# A nanobody against the ribosomal protein uL30m

The starting design is a nanobody that lies across a helix of its target, with CDR3 along the target's strands and CDR2 beside its C-terminal tail. That target is the large ribosomal subunit protein uL30m from Saccharomycetales. Every structure and binding effect here is a computational prediction, with no experimental measurement behind it.

Target sequence: MWYRVTQVRSTIGLPKKLRNTALAMGLKKRGNVVYQKVNAANAGQILTLKELVDVQLVDQALTREEERLLRRNPKGYSVEASA

Starting nanobody: QVQLQESGGGLVQAGGSLRLSCAGSGRTGGISRMAWFRQAPGKEREFVSSIDLRDGSAVYRDSVKGRFTIARDNAANAVYLQMNSLKPEDTAVYYCAANDRRRHRIYWGQGTQVTVSS

Here is the predicted structure of the unmutated complex.
Amino acid sequence: MWYRVTQVRSTIGLPKKLRNTALAMGLKKRGNVVYQKVNAANAGQILTLKELVDVQLVDQALTREEERLLRRNPKGYSVEASA
Amino acid sequence: QVQLQESGGGLVQAGGSLRLSCAGSGRTGGISRMAWFRQAPGKEREFVSSIDLRDGSAVYRDSVKGRFTIARDNAANAVYLQMNSLKPEDTAVYYCAANDRRRHRIYWGQGTQVTVSS
């Protein structure tokens, strides 16, 4: 099981501790998605960031490329109108 | 919460065709893109095709381009994958996926088995 963590708000104007916690998880800007294994330490970090992130519990972690393919048309693929 | 259900898989001879369906239920109004991935035993999951539900634009992995066609039916909250000229290397479990960009959620179906025999 994994937490899929999406940063939905900027860290600008927040206390340094919150910004450092987000950075430590790999959340650098709005729209970033990271995957964290479900455990107590990761849950505690997510609770610290609860107002900055959206969290979905998922069975599998996706690669960065898989996230991109689900979120937008990738540059390296053909785009065609449906038949 | 969104639930995805794949159907249409089965056993087919090389050169044959199958049509996969993925029907969405629940709170589907935020879904912006739907996609097909596949995974063969012992291999990593790979992208097959996706479609933007707003404008209908489609993306295909190169190895299926010209053989597979993705289509949407927004009234039915469904997408379809028409698979023609099937090859043994297309054998895999095919998974439907959906992205709800508004709610920051992704959803997966349980998968449907496609087996292409020579």
């Amino acid at each position: 099981m994994w937490y899929r963590v999406t940063q939905v708000r900027s860290t600008i104007g927040l206390p340094k501790k919150l910004r450092n916690t987000a950075l430590a998880m790999g959340l650098k800007k709005r729209g970033n998605v990271v995957y964290q294994k479900v455990n107590a330490a990761n849950a505690g970090q997510i609770l610290t960031l609860k107002e900055l992130v959206d969290v979905q519990l998922v069975d599998q972690a996706l690669t960065r490329e898989e996230e991109r393919l689900l979120r937008r048309n990738p540059k390296g693929y053909s785009v065609e109108a449906s038949a | 919460q969104v639930q995805l259900q794949e159907s249409g898989g089965g056993l087919v001879q090389a050169g044959g065709s199958l049509r996969l369906s993925c029907a969405g239920s629940g709170r589907t109004g935020g879904i912006s893109r739907m996609a097909w991935f596949r995974q063969a035993p012992g291999k990593e999951r790979e992208f097959v095709s996706s479609i933007d539900l707003r404008d209908g634009s489609a993306v295909y992995r190169d190895s299926v381009k010209g053989r597979f066609t993705i289509a949407r039916d927004n009234a039915a909250n469904a997408v379809y994958l028409q698979m023609n000229s099937l090859k043994p290397e297309d054998t895999a479990v095919y998974y439907c996926a959906a992205n709800d960009r508004r709610r920051h959620r992704i959803y997966w179906g349980q998968g449907t088995q496609v087996t292409v025999s020579s």

Numbering runs sequentially along each chain, without an antibody scheme. The binder's F37, F47, A97 and N99 surround the target's helix at E66, L69 and L70, while binder R33 reaches target L70 through N73. Binder residues 104 to 106 meet the strands around target R4, D54 and Q56. Each design adds mutations to the best one so far, called the template.

## CDR2 and CDR3

Do S50->Y and G56->H strengthen the binder's hold on the target? No, predicted binding gets weaker. In the template, these CDR2 residues only graze the target, S50 at L69 and G56 at E80 through S82. The new design has no reliable pose, so crowding by the larger rings is only a guess.

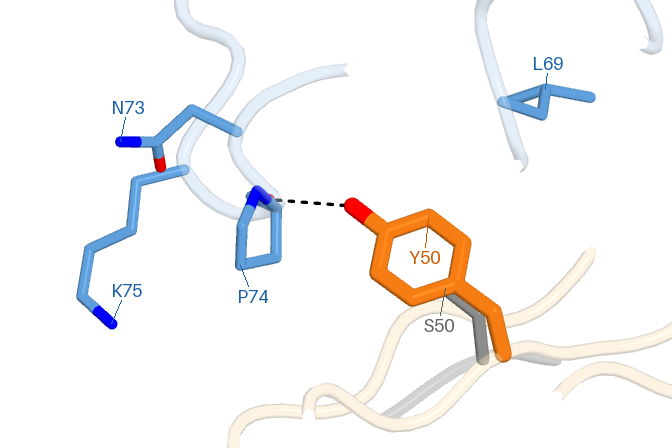
S50->Y near target L69, N73, P74 and K75, with the old side chain gray, the new one orange and target residues blue. Here and below, any dashes link polar atoms that lie close in one sampled model; the discussion ignores those that don't recur across predictions.

Would G56->D with H104->F help or hurt? Neither, really, in the prediction. Binder D56 gains backbone hydrogen bonding with target S82. In CDR3, F104 keeps the histidine's backbone bond to target R4 and its contact with T6 and V8, but lets go of D54. Gains and losses may cancel.

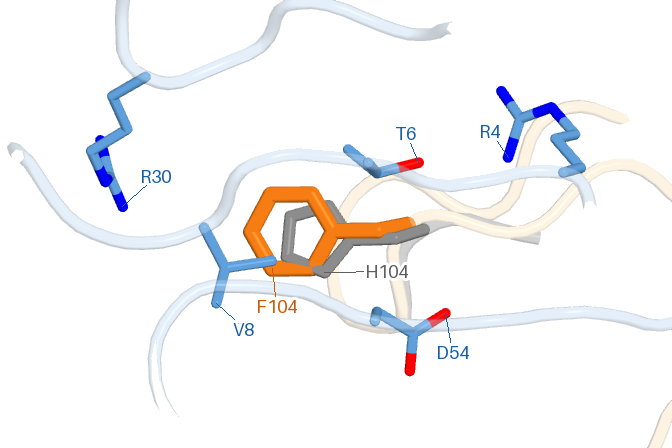
H104->F beside target R4, T6, V8 and D54.

Were the binder to carry G56->S and A97->P, how would it fare? Likely on par with the template. The serine merely brushes target A81, and proline at the base of CDR3 rests against target L70 as alanine does, so little changes.

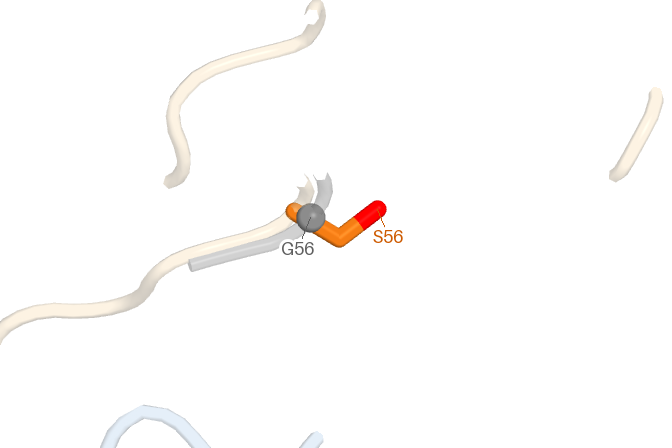
G56->S, with no target residue close enough to be drawn.

## Around the target's helix

What is the impact of D55->E and N99->Y? Predicted binding strength increases, and this design becomes the template. Binder position 55 makes no lasting contact with either side chain. In CDR3, N99 touches target L70, whereas Y99 extends to R71 too, and binder R33 now hydrogen-bonds to the L70 backbone. An aromatic ring suits a leucine and an arginine's long stem, making tyrosine the likelier contributor, though the mutations are not separated.

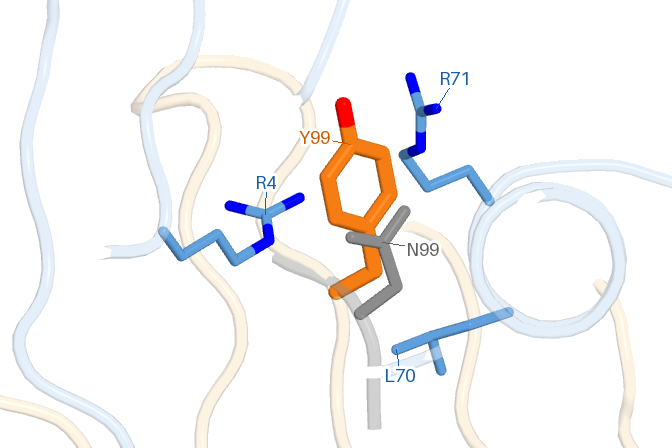
N99->Y with target R4, L70 and R71.

Are A58->T and I106->L positive, negative or null for affinity? Negative, most likely. Binder L106 keeps the isoleucine's contacts with target R4, Q56 and L70 and adds L62. In CDR2, however, T58 loses the alanine's backbone bond to target E80, and binder R33 and S57 lose their hydrogen bonds to target N73. These polar losses may outweigh the extra packing.

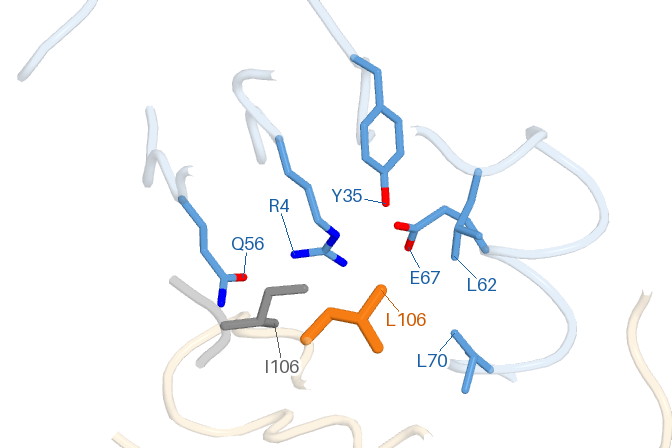
I106->L among target R4, Q56, L62 and L70.

After A35->L, how well does the binder bind? Probably about as well as before. This CDR1 alanine scarcely reaches target L70, while leucine sits against it, and binder R33 trades contact with target R71 for L70. Extra hydrophobic contact here brings no evident gain.

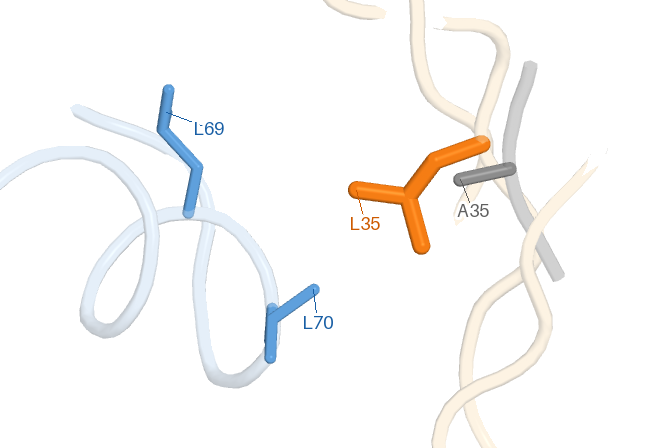
A35->L beside target L69 and L70.

Does R33->K strengthen the hold? No, binding is predicted to weaken. The CDR1 arginine lies along target R71 through N73 and hydrogen-bonds to N73 and the L70 backbone. Lysine keeps the N73 bond and finds the backbones of L69 and R72, but lies against L70 only. The charge is unchanged, so the difference may lie in how each side chain fits the helix end.

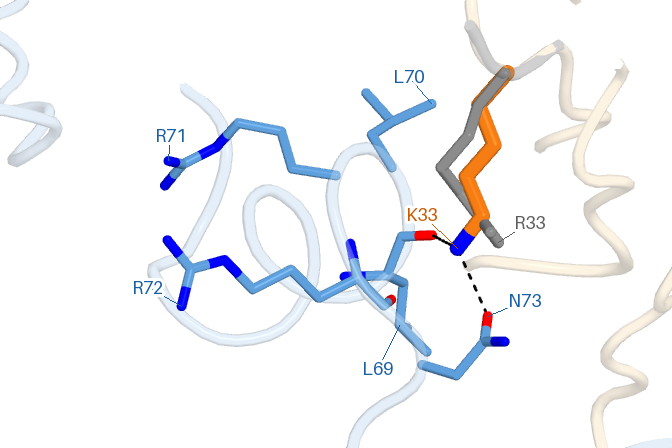
R33->K beside target L69 through N73.

## Along the target's strands

Would H104->N help or hurt? It is predicted to help, and the template now takes on N104. Histidine rests against target T6 and V8. Asparagine keeps the backbone bond to target R4 and adds hydrogen bonds to R4, T6 and D54, while binder I106 gains contact with target V58. A small amide that both donates and accepts hydrogen bonds seems well matched to this mixed polar patch.

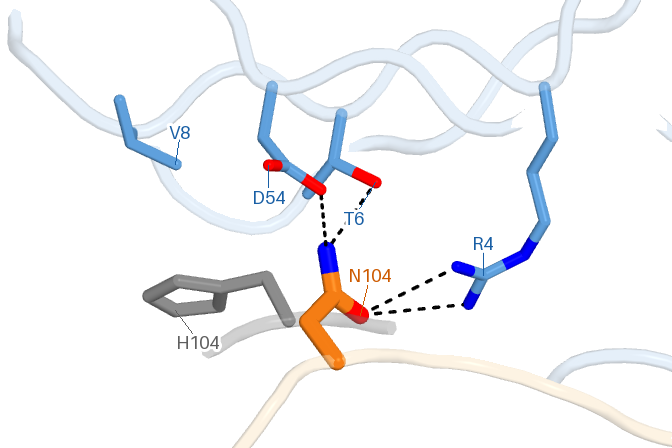
H104->N with target R4, T6, V8 and D54.

How would a binder carrying R101->P and R105->Q fare? Likely far worse than the template. CDR3 position 101 has no stable contact before or after. Binder R105 forms a salt bridge with target D54 and lies against Q56, whereas glutamine loses the bridge and only skims Q56. Binder I106 also loses its backbone bond to target Q56. The missing charge is a suspect, but proline could also distort the loop.

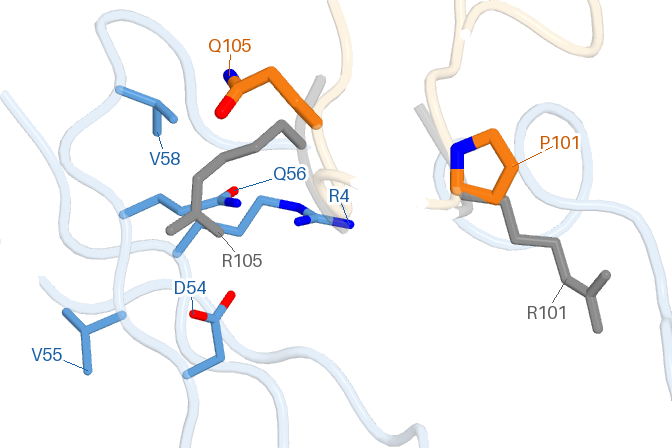
R105->Q and R101->P with target R4, D54, V55, Q56 and V58.

What does R105->F do to binding strength? The prediction shows a large decrease. Phenylalanine still lies against target Q56 but cannot pair with D54, and binder I106 slips off target V58. This mutation stands alone, so the loss belongs to position 105, probably through the broken salt bridge.

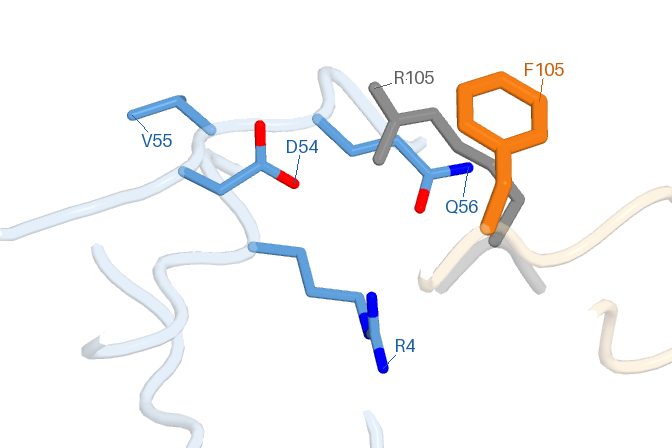
R105->F beside target R4, D54, V55 and Q56.

Should Y99->F with R105->D be rated positive, negative or null? Strongly negative for predicted affinity. Binder F99 covers target L70 and R71 just as tyrosine does. Binder D105 stays against target Q56 but puts a negative charge beside D54, and repulsion in place of attraction is the likelier cause.

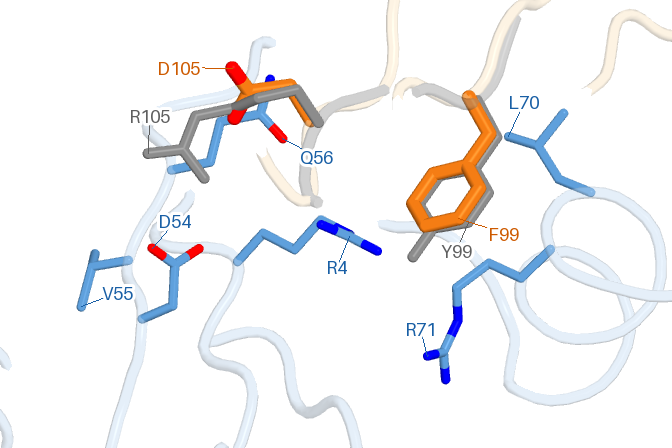
Y99->F and R105->D with target D54, Q56, L70 and R71.

How well does the binder bind after R33->P and R105->K? Probably far less well than before. Proline touches target L70 but cannot make the arginine's hydrogen bonds to N73 and the L70 backbone. Lysine keeps the positive charge and the contact with target Q56, yet forms no bridge to D54. Either loss could matter.

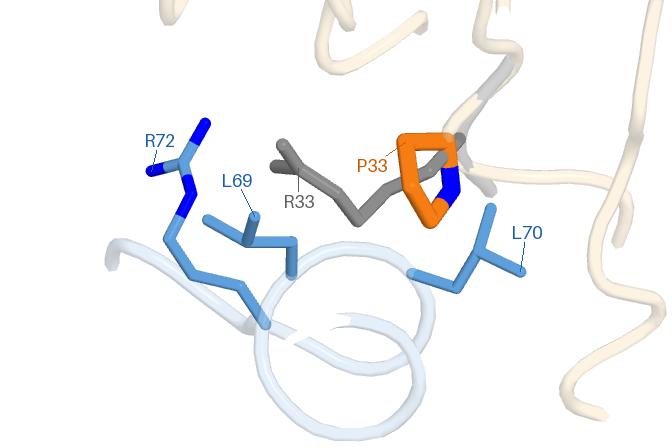
R33->P near target L69, L70 and R72, with the old binder laid onto the new pose.

Do Y99->W and I106->E tighten the hold? No, predicted binding gets much weaker. Tryptophan keeps the tyrosine's contacts with target L70 and R71. Binder E106 gains a salt bridge with target R4 and a hydrogen bond to Y35, but gives up the isoleucine's contacts with V58 and L70 and its backbone bond to Q56. A charge probably suits this partly hydrophobic pocket poorly, though the larger ring may also contribute.

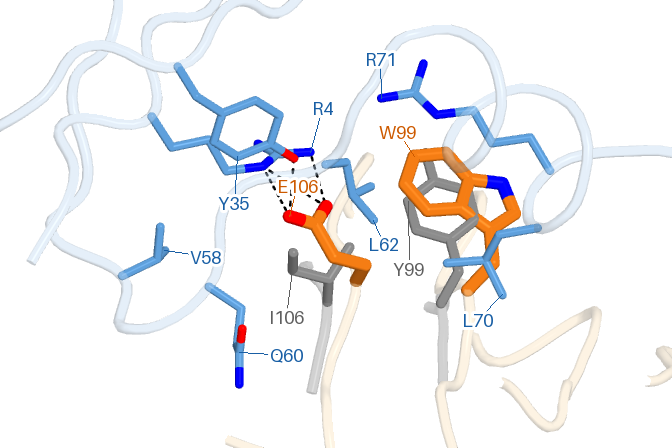
I106->E and Y99->W with target R4, Y35, V58, L62, L70 and R71.

Would S57->N and N104->H help or hurt? They are expected to hurt. In CDR2, position 57 exchanges a hydrogen bond to target N73 for contact with V79. Histidine returns to target T6 and V8, losing the asparagine's side-chain bonds to R4, T6 and D54. This agrees with the earlier preference for N104, although N57 may share the blame.

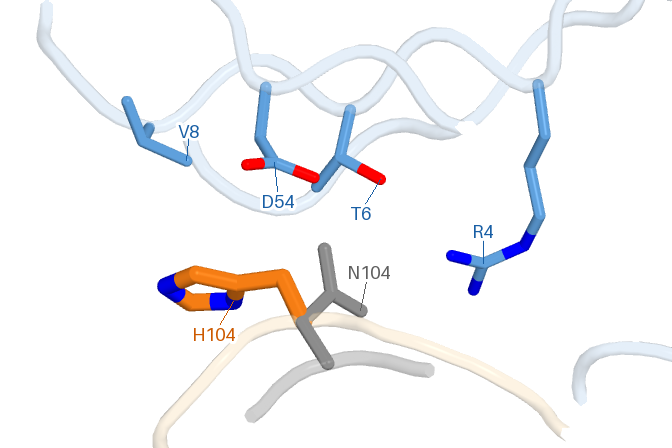
N104->H with target R4, T6, V8 and D54.

## The loop after the helix, and the strands

Were the binder to carry S57->E and A58->L, how would it compare? Likely better than the template, which it replaces. The pose shifts, and position 57 swaps its hydrogen bond to target N73 for a salt bridge with R72 and contact with R72 and P74. Position 58 stays marginal, brushing target A81 instead of E80. Binder D52 now meets target P74, and binder R33 moves its hydrogen bonding to the R72 backbone, close to that residue's positive charge. The new salt bridge is a plausible source of the gain, but neither mutation is tested alone.

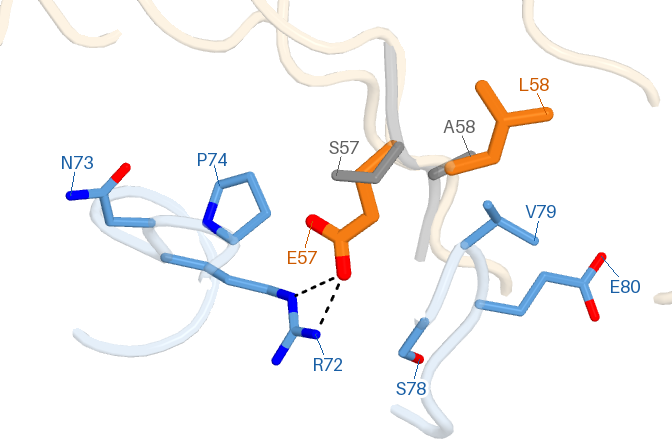
S57->E and A58->L with target R72, N73, P74 and E80.

What effect do Y99->T and N104->D have? Predicted binding strength falls sharply. No dependable pose emerges, so explanations are tentative. Threonine is much smaller than the ring that covers target L70 and R71, and aspartate would bring a negative charge to target D54, where asparagine makes a hydrogen bond.

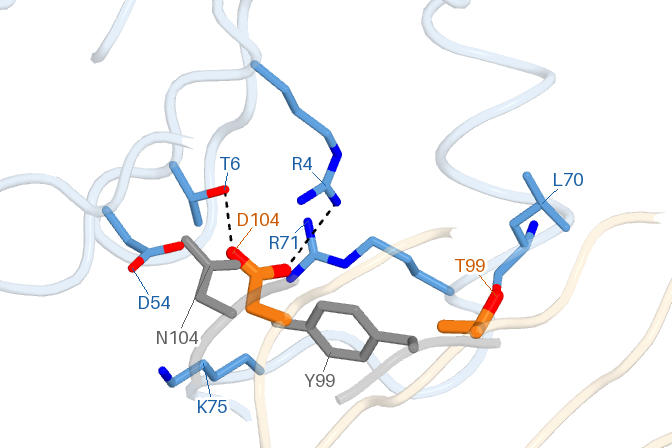
N104->D and Y99->T with target R4, T6, D54, L70 and R71.

Do R33->N and D52->V count as positive, negative or null for affinity? Null, most likely, although the pose shifts. Asparagine keeps the arginine's contact with target L70 and its bond to the R72 backbone, adds one to the L70 backbone, and removes the like charge near R72. Valine rests on target P74 as aspartate does. In this combination, arginine appears dispensable at position 33.

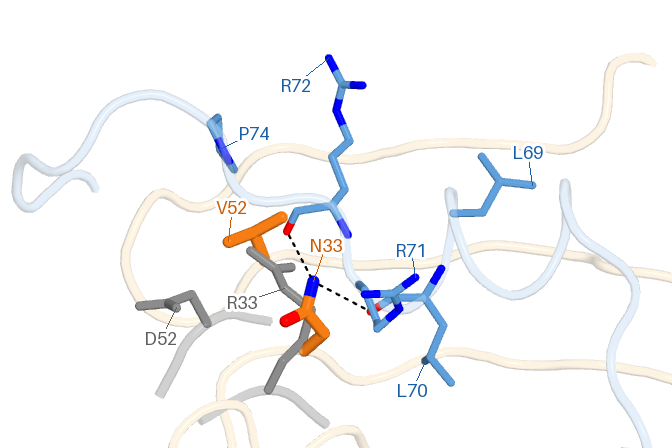
R33->N and D52->V with target L70, R71, R72 and P74.

After R33->Q and D52->L, how well does the binder bind? Probably much less well. Glutamine bonds to the backbone of target L70 instead of R72, and leucine only grazes target R72 and P74. Binder E57 also loses its packing against those residues. Each side chain is a carbon longer than in the previous design, which may spoil the fit to this loop.

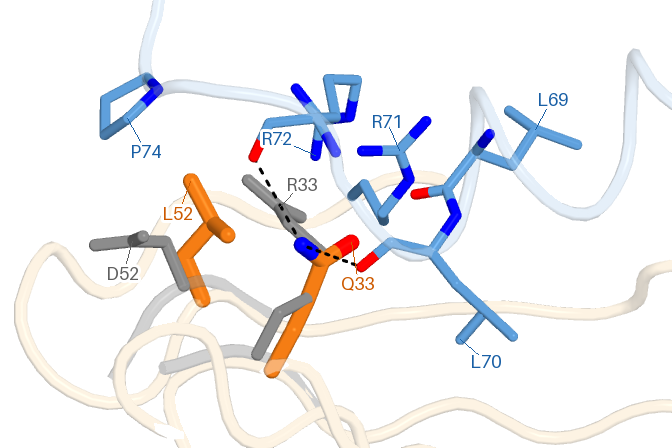
R33->Q and D52->L with target L70, R71, R72 and P74.

Do D52->V and R105->V strengthen the hold? No, the predicted binding is far weaker. The pose shifts and binder V52 loses touch with target P74. Binder V105 has no salt bridge to target D54 and hardly reaches Q56. Since V52 is tolerated alongside N33, and every design replacing R105 does badly, position 105 is the stronger suspect.

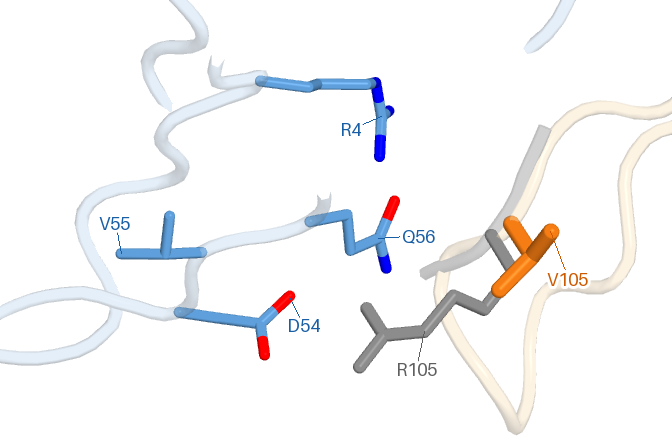
R105->V beside target R4, D54, V55 and Q56.

## The whole interface

The best design carries D55->E, S57->E, A58->L, N99->Y and H104->N. It is predicted to bind far better than the starting nanobody, and its interface is modelled with confidence.

Final nanobody: QVQLQESGGGLVQAGGSLRLSCAGSGRTGGISRMAWFRQAPGKEREFVSSIDLREGELVYRDSVKGRFTIARDNAANAVYLQMNSLKPEDTAVYYCAAYDRRRNRIYWGQGTQVTVSS

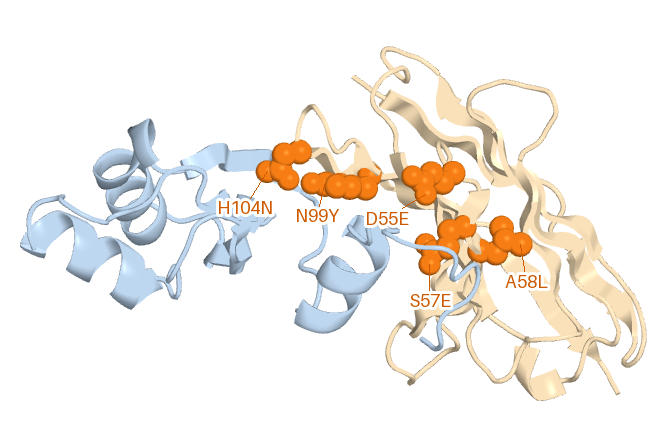
The final complex, with the target pale blue, the binder pale orange and side chains that differ from the start as orange spheres.

Along the target's strands, the predictions favor arginine at binder position 105 to pair with target D54, asparagine at 104 to hydrogen-bond with target R4, T6 and D54, and a hydrophobic isoleucine at 106 against target L62 and L70. At the helix they favor tyrosine at binder position 99, covering target L70 and R71. In the following loop they favor glutamate at binder position 57 opposite target R72, with a side chain at 33 that can reach the R72 backbone. Framework residues F37, R45, F47 and W108 also contribute contacts, but are never varied.

The predictions argue most firmly against replacing binder R105. With less certainty, because the mutations come in pairs, they disfavor acidic residues facing target D54, a charge at binder position 106, a small residue at 99, and glutamine at 33 combined with leucine at 52.